# Reading an Interface One Mutation at a Time: a Minibinder Against an NlpC/P60 Protein

The target is an NlpC/P60 family protein from Pseudomonadota, possibly a single domain of a longer chain. The binder is a helical minibinder of 66 residues.

Target sequence: MMWNKQTAIRYLQTHARPASISSCAQYTREAVQAGGIHLMRTGLAKDYGSSLVGAGFYEVHGDPQPGDVVVIQATGAHTAGHMAMFDGQIWISDFRQLHGFYPGPEYRIHRPAYKIYRHD

Starting binder sequence: NDFYRNNRRYRRLSRRDKRRFRRLMRRLLAQGLIPPEQAAAYAALILRDLAREGDPQKVMEAIENQ

Co-folded model of the target and the binder:
Amino acid sequence: MMWNKQTAIRYLQTHARPASISSCAQYTREAVQAGGIHLMRTGLAKDYGSSLVGAGFYEVHGDPQPGDVVVIQATGAHTAGHMAMFDGQIWISDFRQLHGFYPGPEYRIHRPAYKIYRHD
Amino acid sequence: NDFYRNNRRYRRLSRRDKRRFRRLMRRLLAQGLIPPEQAAAYAALILRDLAREGDPQKVMEAIENQ
């Protein structure tokens, strides 16, 4: 399995919308797959950690690197959680997240648990 | 400067939309949300969004209100 993180990043950079359309998991999964890695589909973004690990990603700590994927747990009415990829400067999901990996004000207030994953 | 002069999508914006776009870019740079060395790259991406979505004012408002 050959991982091309630059292709994955470019997929998101070219497909991302101006604002969320509630499709973060689909966009992030499609980006990973454009980079050459198949992810087992699951229903909610918050549950993608096991799919990422099963595909050879591993959890990391510290500063993110290009191609890293964040999986964020649910908060309040955002019951699906969230998922995004780091392009080297910003996190991108179904939109370009200019304020960090927490995609909106409720996430930034409540700061639900998250994990960041990397593939070599 | 040369980026705006050479970018077809920027040139096609109305005078009002050009002013708001420049204000948006200045705000993003001033807030540290985009590094200066990548300003042209992100400007090109946002301009593409404006062209694809068809309502530049609403798109720029959505970006501002993230």

## The site and the starting template

Every structure here was computed, and so was every gain, loss or tie; none was measured.

In the starting template, the binder's fourth helix supplied much of the contact. Its Y42 packed on the target's I90, and L45 on the target's R96. R48 and R52 hydrogen-bonded to the backbone of the target's Q13 and T14. D49 formed a salt bridge with the target's R96, and E53 formed one with R17. Both acids also packed on P18, as did V59 from helix 5.

Around this helix, binder residues L28 and L33 covered the target's L98, Q38 touched Q89, and the C-terminal Q66 reached F95, R96, L98 and R108. The target surface is therefore mixed: nonpolar patches at I90, L98, F95 and P18, positive charge at R17 and R96, and exposed backbone.

Each candidate below was built on the current template. Each section opens with the mutation and the old contacts, a good place to pause and guess.

## L28V

L28 sits in the binder's helix 3, where it packed on the target's L98. Valine is also nonpolar, but smaller.

Scored L28V. Verdict: a predicted loss, so the template stayed as it was. The model gave no reliable placement for V28. A likely reason is that the shorter side chain covered L98 less well.

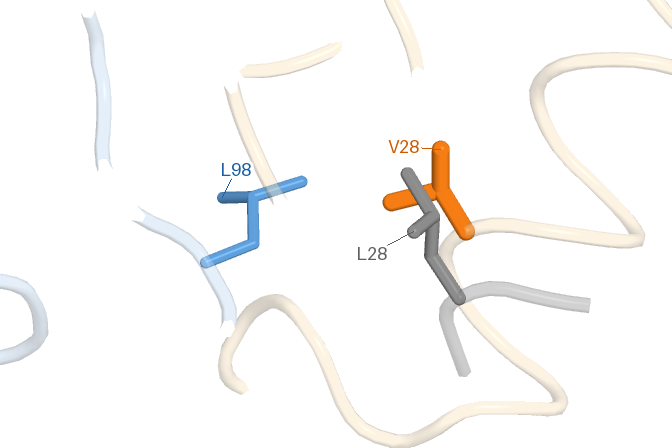
Close-up of L28V, with the old side chain in gray, the new one in orange and the target's L98 in blue, the variant laid onto the earlier design's pose. Each close-up shows one of several predicted models, with close polar atoms joined by dashes; some don't hold up in repeat predictions, and the text doesn't count them.

## Q66L

Q66 is the binder's last residue. Its side chain packed on the target's F95 and hydrogen-bonded to the backbone of R96 and L98, while its own backbone bonded to R108. Leucine is similar in size but nonpolar.

Under Q66L, binding to the target was predicted to be worse, and the template was unchanged. No dependable contacts could be read for L66. Leucine's side chain cannot hydrogen-bond, which probably cost the links to R96 and L98.

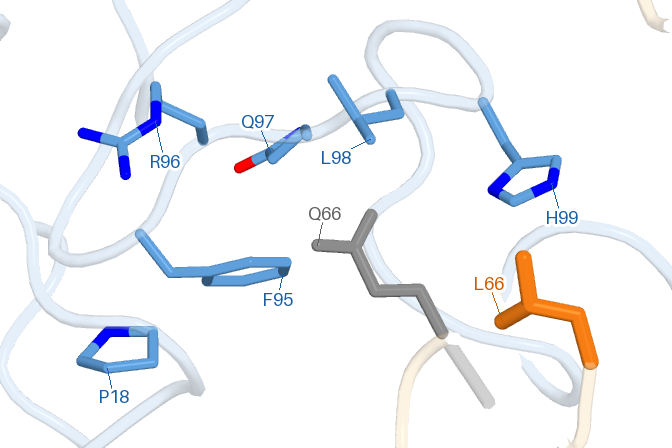
Close-up of Q66L near the target's F95, R96 and L98, the variant laid onto the earlier design's pose.

## Q38R + R48I + R52A

Three binder positions changed together. Q38, in a loop, packed on the target's Q89. On helix 4, R48 hydrogen-bonded to the backbone of Q13, although it also sat near the like-charged R96, and R52 hydrogen-bonded to the backbone of T14.

Predicted binding to the target under Q38R + R48I + R52A was impaired, and the template was retained. The new side chains could not be placed with confidence. Isoleucine and alanine cannot make the side-chain hydrogen bonds the arginines had made, a plausible contribution, though the three effects cannot be separated.

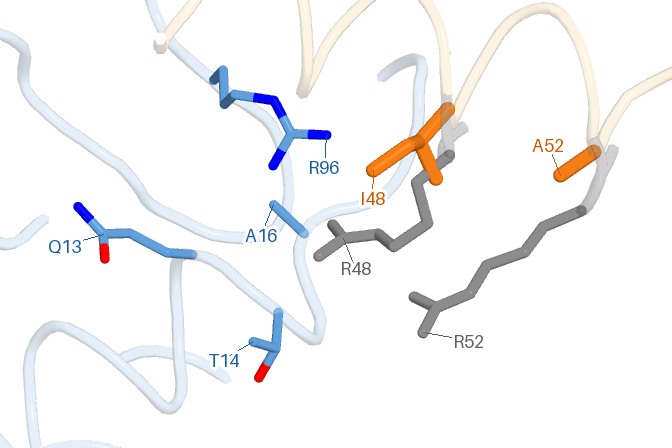
Close-up of R48I and R52A near the target's Q13, T14 and R96.

## R48K + D49P + Q66N

R48 contacted the backbone of the target's Q13. Its neighbor D49 packed on P18 and formed the salt bridge with R96. Q66 held the F95 to L98 stretch and R108. Lysine kept the positive charge at 48, proline removed the negative charge at 49, and asparagine kept the amide at 66 on a shorter side chain.

Scored R48K + D49P + Q66N. Verdict: a predicted loss, with no change of template. The model did not resolve the new contacts. Losing the acid that faced R96 may have contributed, but the group does not isolate it.

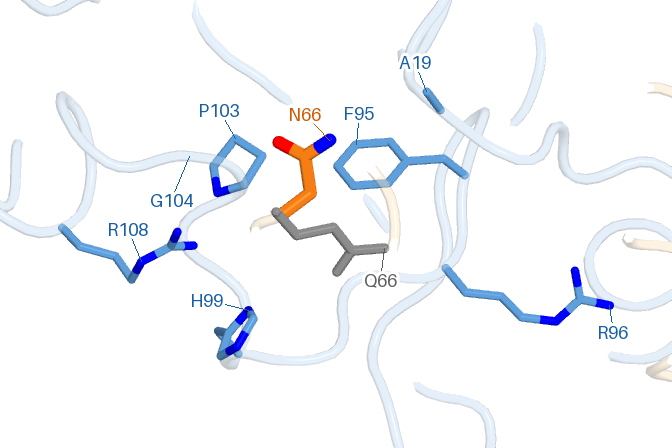
Close-up of Q66N near the target's F95, R96 and R108.

## D49T + R52M + Q66I

The old residues were again D49, paired with the target's R96; R52, bonded to the backbone of T14; and Q66, bonded to the backbone of R96 and L98. Threonine is polar but uncharged, while methionine and isoleucine are largely nonpolar.

Under D49T + R52M + Q66I, binding to the target was predicted to be worse, so the earlier template carried on. No trustworthy arrangement emerged at the three positions. Isoleucine cannot replace glutamine's side-chain hydrogen bonds, which may explain part of the loss.

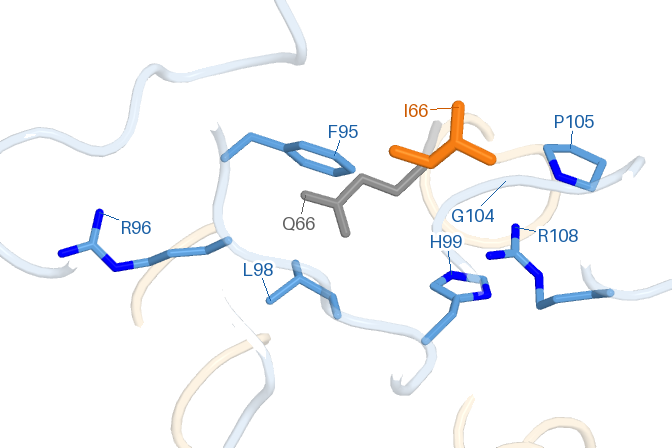
Close-up of Q66I near the target's F95, R96, L98 and R108.

## Y42V + R52D + V59A

Y42, on helix 4, packed on the target's I90. R52 bonded to the backbone of T14, and V59, on helix 5, packed on P18. This candidate shortened all three side chains and reversed the charge at 52.

Predicted binding to the target under Y42V + R52D + V59A was impaired, and the template stood. The contacts of the new residues remained unclear. Smaller side chains at 42 and 59 probably covered less of I90 and P18, but the share of each mutation is unknown.

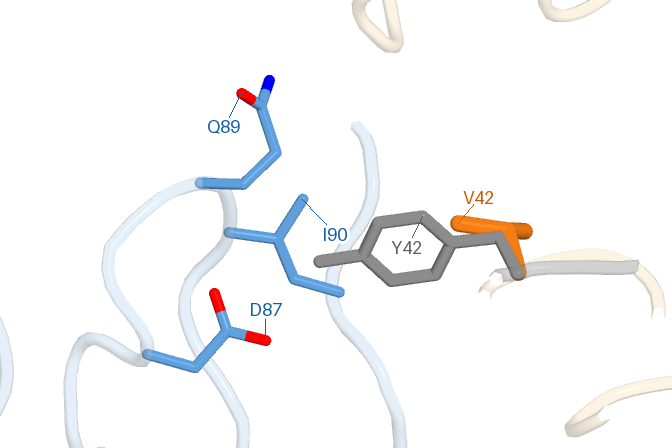
Close-up of Y42V near the target's D87, Q89 and I90, the variant laid onto the earlier design's pose.

## Y42E

This candidate changed Y42 alone. The tyrosine ring had packed on the target's I90; glutamate replaced it with a flexible, negatively charged chain.

Scored Y42E. Verdict: a predicted loss, leaving the template in place. E42 had no confidently modelled contacts. A charged group is a poor match for nonpolar I90, which is the likely reason.

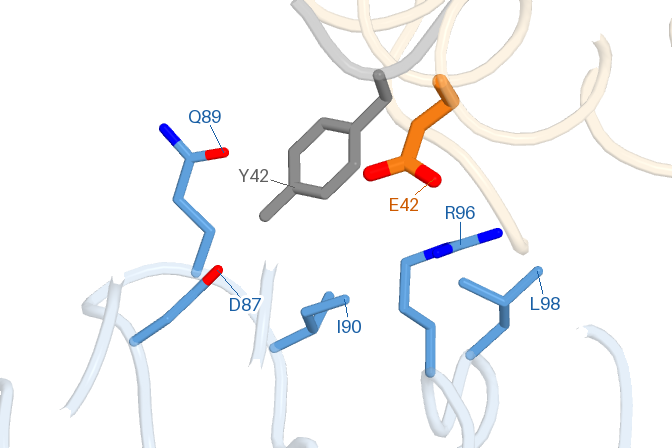
Close-up of Y42E near the target's D87, Q89, I90, R96 and L98.

## Y42F

The same tyrosine, still packed on the target's I90, was replaced by phenylalanine. This kept the aromatic ring and removed only its hydroxyl.

Under Y42F, binding to the target was predicted to be better, and this candidate became the new template. F42 kept its packing on I90 and added L98. A fully nonpolar ring probably suited these two nonpolar neighbors.

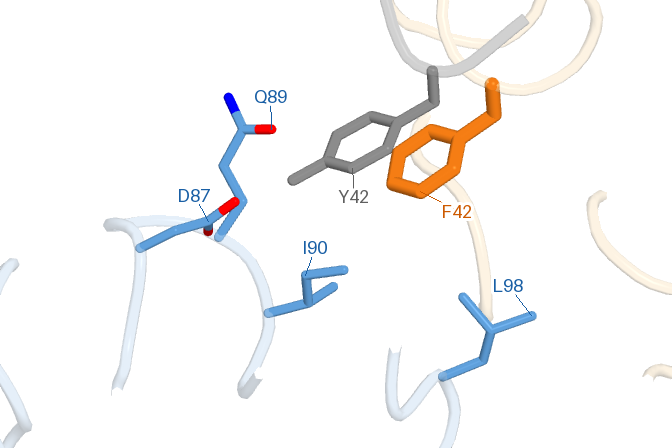
Close-up of Y42F near the target's D87, Q89, I90 and L98.

## Q66Y

In the updated template, binder Q66 packed on the target's L98 as well as F95, and kept its hydrogen bonds to R96, L98 and R108. Tyrosine brought a larger, aromatic side chain with a polar hydroxyl.

Predicted binding to the target under Q66Y was severely impaired, so the Y42F template remained. The model offered no firm position for Y66. Its extra bulk may not have fitted where glutamine had sat.

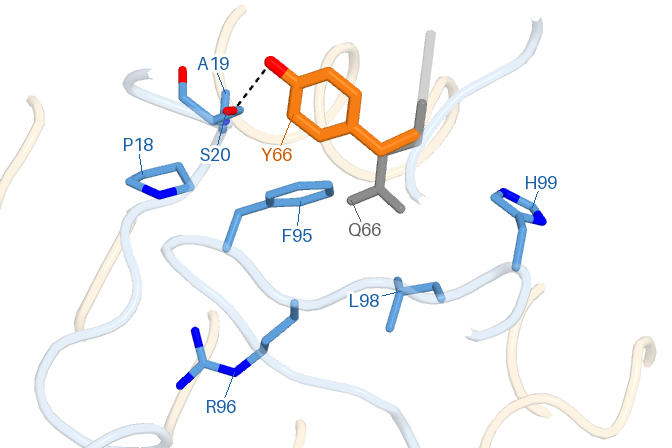
Close-up of Q66Y near the target's F95, R96, L98 and H99.

## L33H

L33 lies in the loop after the binder's helix 3, where it packed on the target's L98 and H99. Histidine placed a polar ring there.

Scored L33H. Verdict: a predicted loss, and the template was kept. H33 could not be assigned reliable contacts. A more polar side chain was probably a weaker partner for L98.

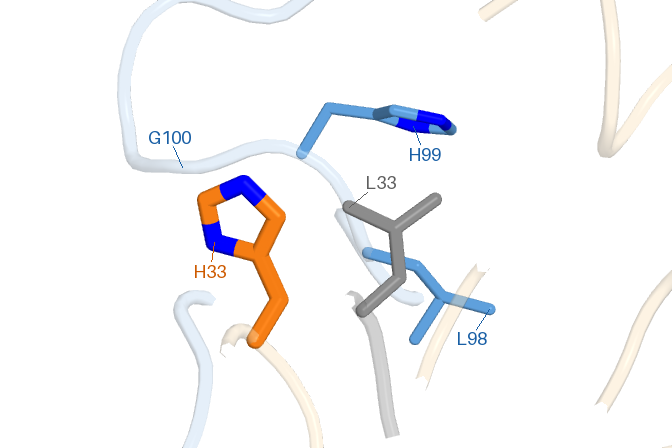
Close-up of L33H near the target's L98, H99 and G100.

## L33Q

The starting contacts were the same, with L33 against the target's L98 and H99. Glutamine introduced a flexible chain ending in a polar amide.

Under L33Q, binding to the target was predicted to be far worse, and the template did not change. The modelled contacts of Q33 were too uncertain to interpret. The likely problem was again polarity beside L98.

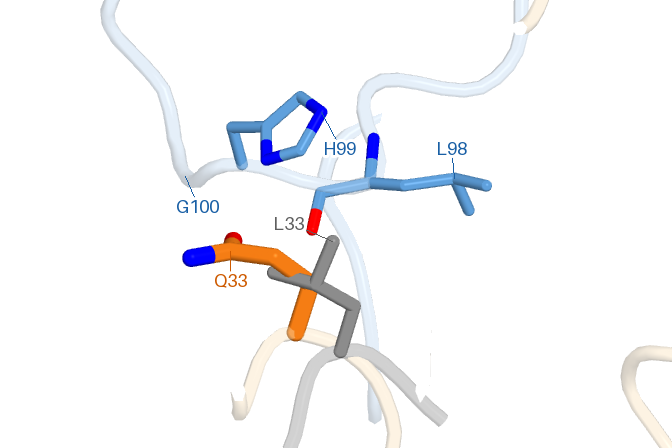
Close-up of L33Q near the target's L98, H99 and G100.

## L45E

L45, on the binder's helix 4, packed on the target's R96. Glutamate carries the charge opposite to arginine's, so a new salt bridge was conceivable.

Predicted binding to the target under L45E was severely impaired, and the template was held. No confident contact with R96 appeared for E45. The contacts do not explain why opposite charge failed to help.

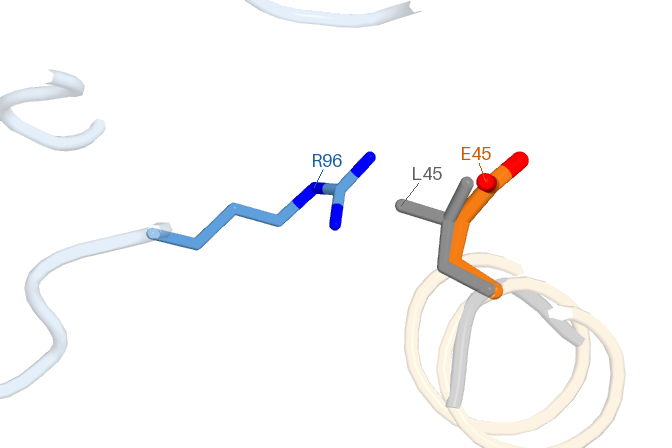
Close-up of L45E near the target's R96, the variant laid onto the earlier design's pose.

## N1Q + L45Y + R48A

N1, at the binder's start, had no steady target contact. Neither did R48 in this template, its earlier bond to Q13 no longer being present. L45 packed on the target's R96.

Scored N1Q + L45Y + R48A. Verdict: predicted neutral, so the template was not replaced. Y45 still packed on R96, and positions 1 and 48 still made no steady contact. Binder R52 now lay near the like-charged R17. With the mutated positions touching much the same surface as before, little change is unsurprising.

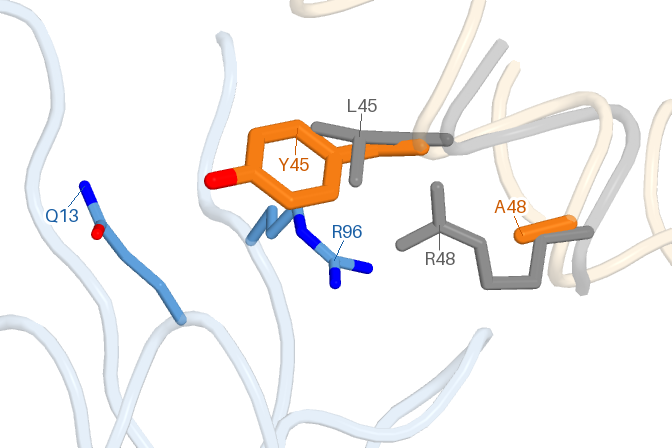
Close-up of L45Y and R48A near the target's Q13 and R96.

## L28W + E53G + Q66N

L28 packed on the target's L98. E53 formed a salt bridge with R17 and packed on P18, while Q66 held F95, R96, L98 and R108. Tryptophan is much larger than leucine, and glycine has no side chain beyond a hydrogen.

Under L28W + E53G + Q66N, binding to the target was predicted to be worse, and the template persisted. The model left the new contacts unsettled. Glycine could not supply the charge that had paired with R17, one possible factor among three.

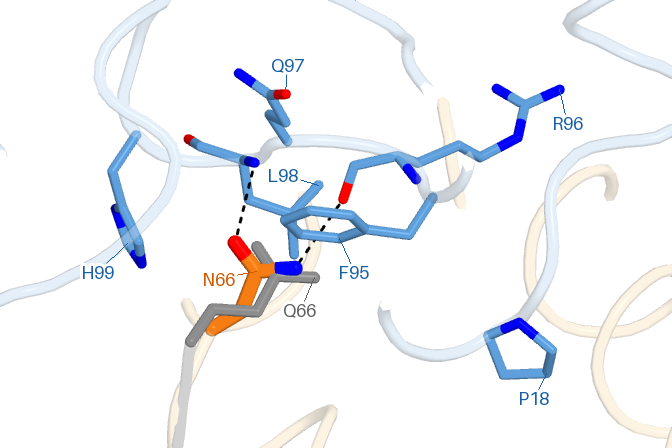
Close-up of Q66N near the target's P18, F95, R96 and L98.

## L33M

L33 still packed on the target's L98 and H99. Methionine is also largely nonpolar and similar in size, but more flexible.

Predicted binding to the target under L33M was impaired, leaving the template unaltered. M33 had no well-defined contacts. Nothing in the modelled contacts explains the loss, though it suggests that nonpolar character alone was not enough here.

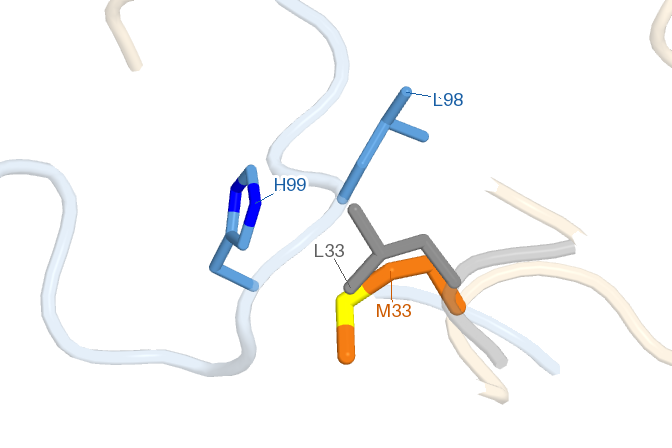
Close-up of L33M near the target's L98 and H99.

## Q31R + L45Y + L50F

L45 packed on the target's R96. Q31, on helix 3, and L50, on helix 4, had no steady target contacts.

Scored Q31R + L45Y + L50F. Verdict: a large predicted gain, making this the new template. Y45 hydrogen-bonded to the target's D87 and Q89 and packed on D87, Q89, I90 and R96. R31 and F50 still lacked steady contacts.

Elsewhere, binder I46 now packed on L98, R48 packed on R96, and L33's backbone bonded to H99. L28's packing on L98, L33's packing on H99 and E53's salt bridge with R17 disappeared. Tyrosine's mix of ring and hydroxyl fits its new contacts, but L45Y had been neutral in other company, so the gain belongs to the group.

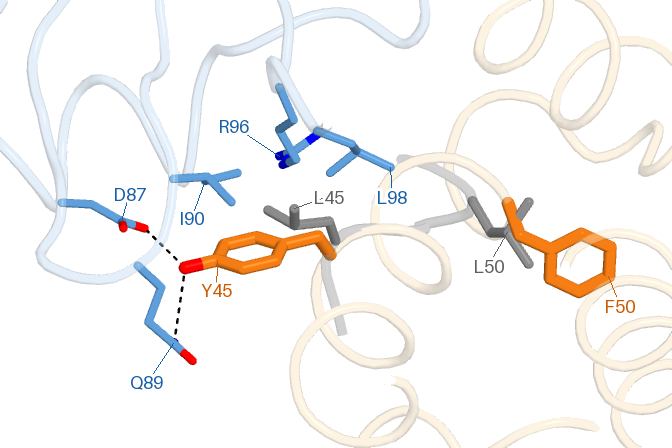
Close-up of L45Y and L50F near the target's D87, Q89, I90, R96 and L98, the old binder laid onto the new pose.

## F42Q

F42 packed on the target's I90 and L98. Glutamine replaced its nonpolar ring with a polar, flexible chain.

Under F42Q, binding to the target was predicted to be far worse, and the triple-mutation template continued. Q42 still touched L98 but lost I90, and the backbone bond from L33 to H99 also vanished. Glutamine was probably too polar to replace the ring against I90.

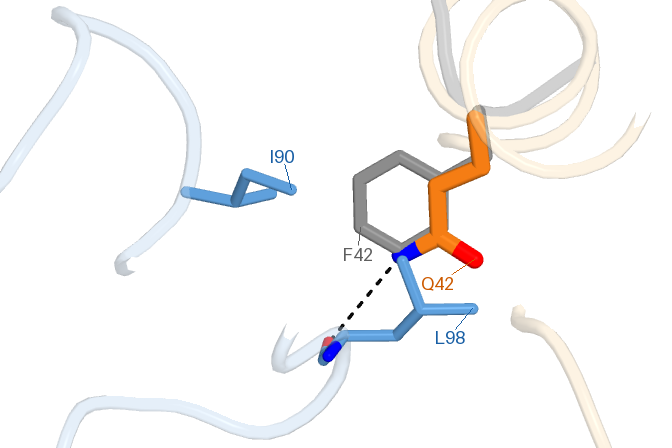
Close-up of F42Q near the target's I90 and L98.

## L33Y + I34V + D49F

In this template, L33 bonded to the target's H99 through its backbone, and neighboring I34 made only marginal contact with L98. D49 packed on P18 and R96 and kept its salt bridge with R96.

Predicted binding to the target under L33Y + I34V + D49F was severely impaired, so the template survived. None of the new side chains had a reliable pose. Phenylalanine has no charge to pair with R96, a likely contributor that this group cannot isolate.

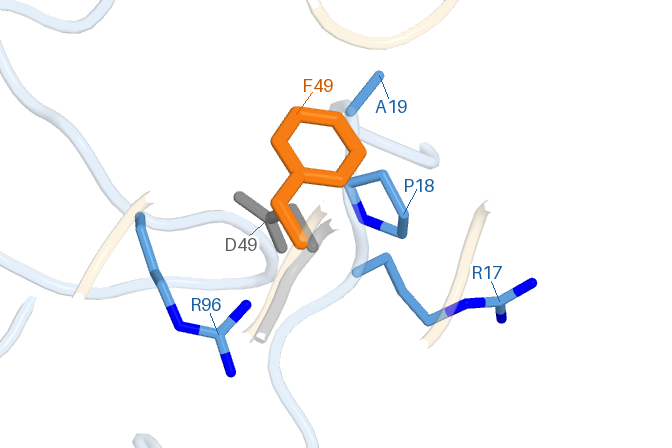
Close-up of D49F near the target's R17, P18, A19 and R96, the variant laid onto the earlier design's pose.

## Q66I

Q66 packed on the target's F95, hydrogen-bonded through its side chain to the backbone of R96 and L98, and bonded through its own backbone to R108. Isoleucine was now tested there alone.

Scored Q66I. Verdict: a large predicted loss, and the template stayed. I66 could not be placed dependably. As with leucine, the nonpolar side chain could not make glutamine's hydrogen bonds.

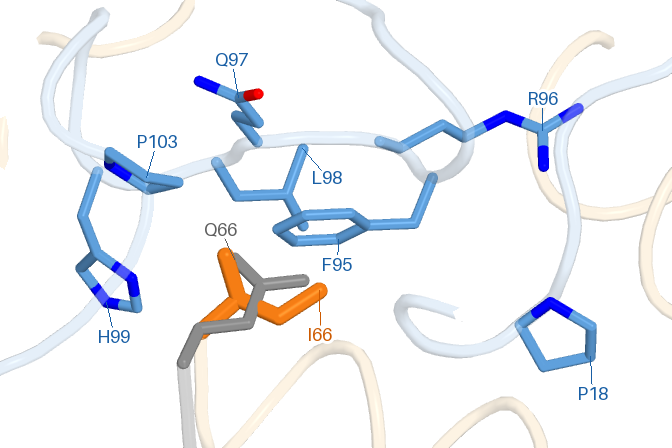
Close-up of Q66I near the target's F95, R96, L98 and H99.

## The final template

The best candidate carried Y42F + Q31R + L45Y + L50F, and its predicted binding was far better than the starting design's.

Final binder sequence: NDFYRNNRRYRRLSRRDKRRFRRLMRRLLARGLIPPEQAAAFAAYILRDFAREGDPQKVMEAIENQ

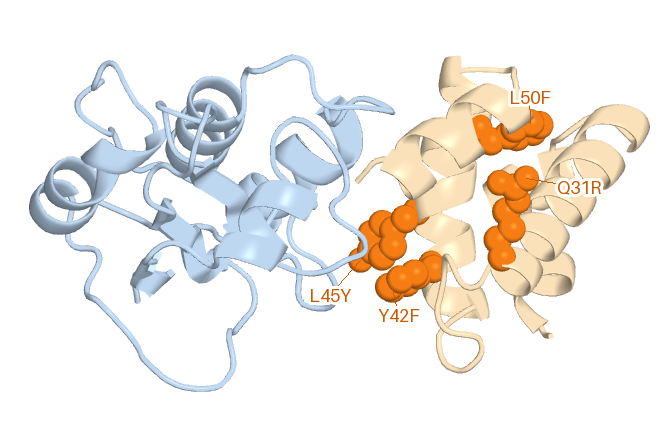
The whole final complex, with the target in pale blue, the binder in pale orange and the side chains that differ from the start as orange spheres.

## What this target wants from a binder

The predictions favor a nonpolar aromatic side chain at binder position 42, facing the target's I90 and L98. Phenylalanine surpassed tyrosine, while glutamate and glutamine each lost when tested alone.

At 45, they favor tyrosine, which can pack near I90 and R96 while hydrogen-bonding to D87 and Q89. That preference is provisional: one group containing L45Y was neutral and the other gained strongly. Glutamate there, tested alone, was clearly disfavored.

Position 66 calls for glutamine, whose side chain reaches the backbone of R96 and L98. Leucine, isoleucine and tyrosine all lost on their own; asparagine lost only within groups. Position 33 favored leucine over histidine, glutamine and methionine, although its final contact runs through the backbone, so the side chain's role is not fully explained.

An acid at 49 suits the target's R96, and every group that replaced it lost, but no single mutation proves the point. At 28, valine lost alone, yet leucine's contact was absent from the final template, so its importance is uncertain.

The arginines at 48 and 52 are less clear still. Most groups changing them lost, but R48A appeared in a neutral one, and in the final model both sit near like charges, R96 and R17. The safest course the predictions support is to keep the ring at 42, the glutamine at 66 and the acid at 49, and to avoid negative charge at 42 or 45 and nonpolar or bulky replacements at 66.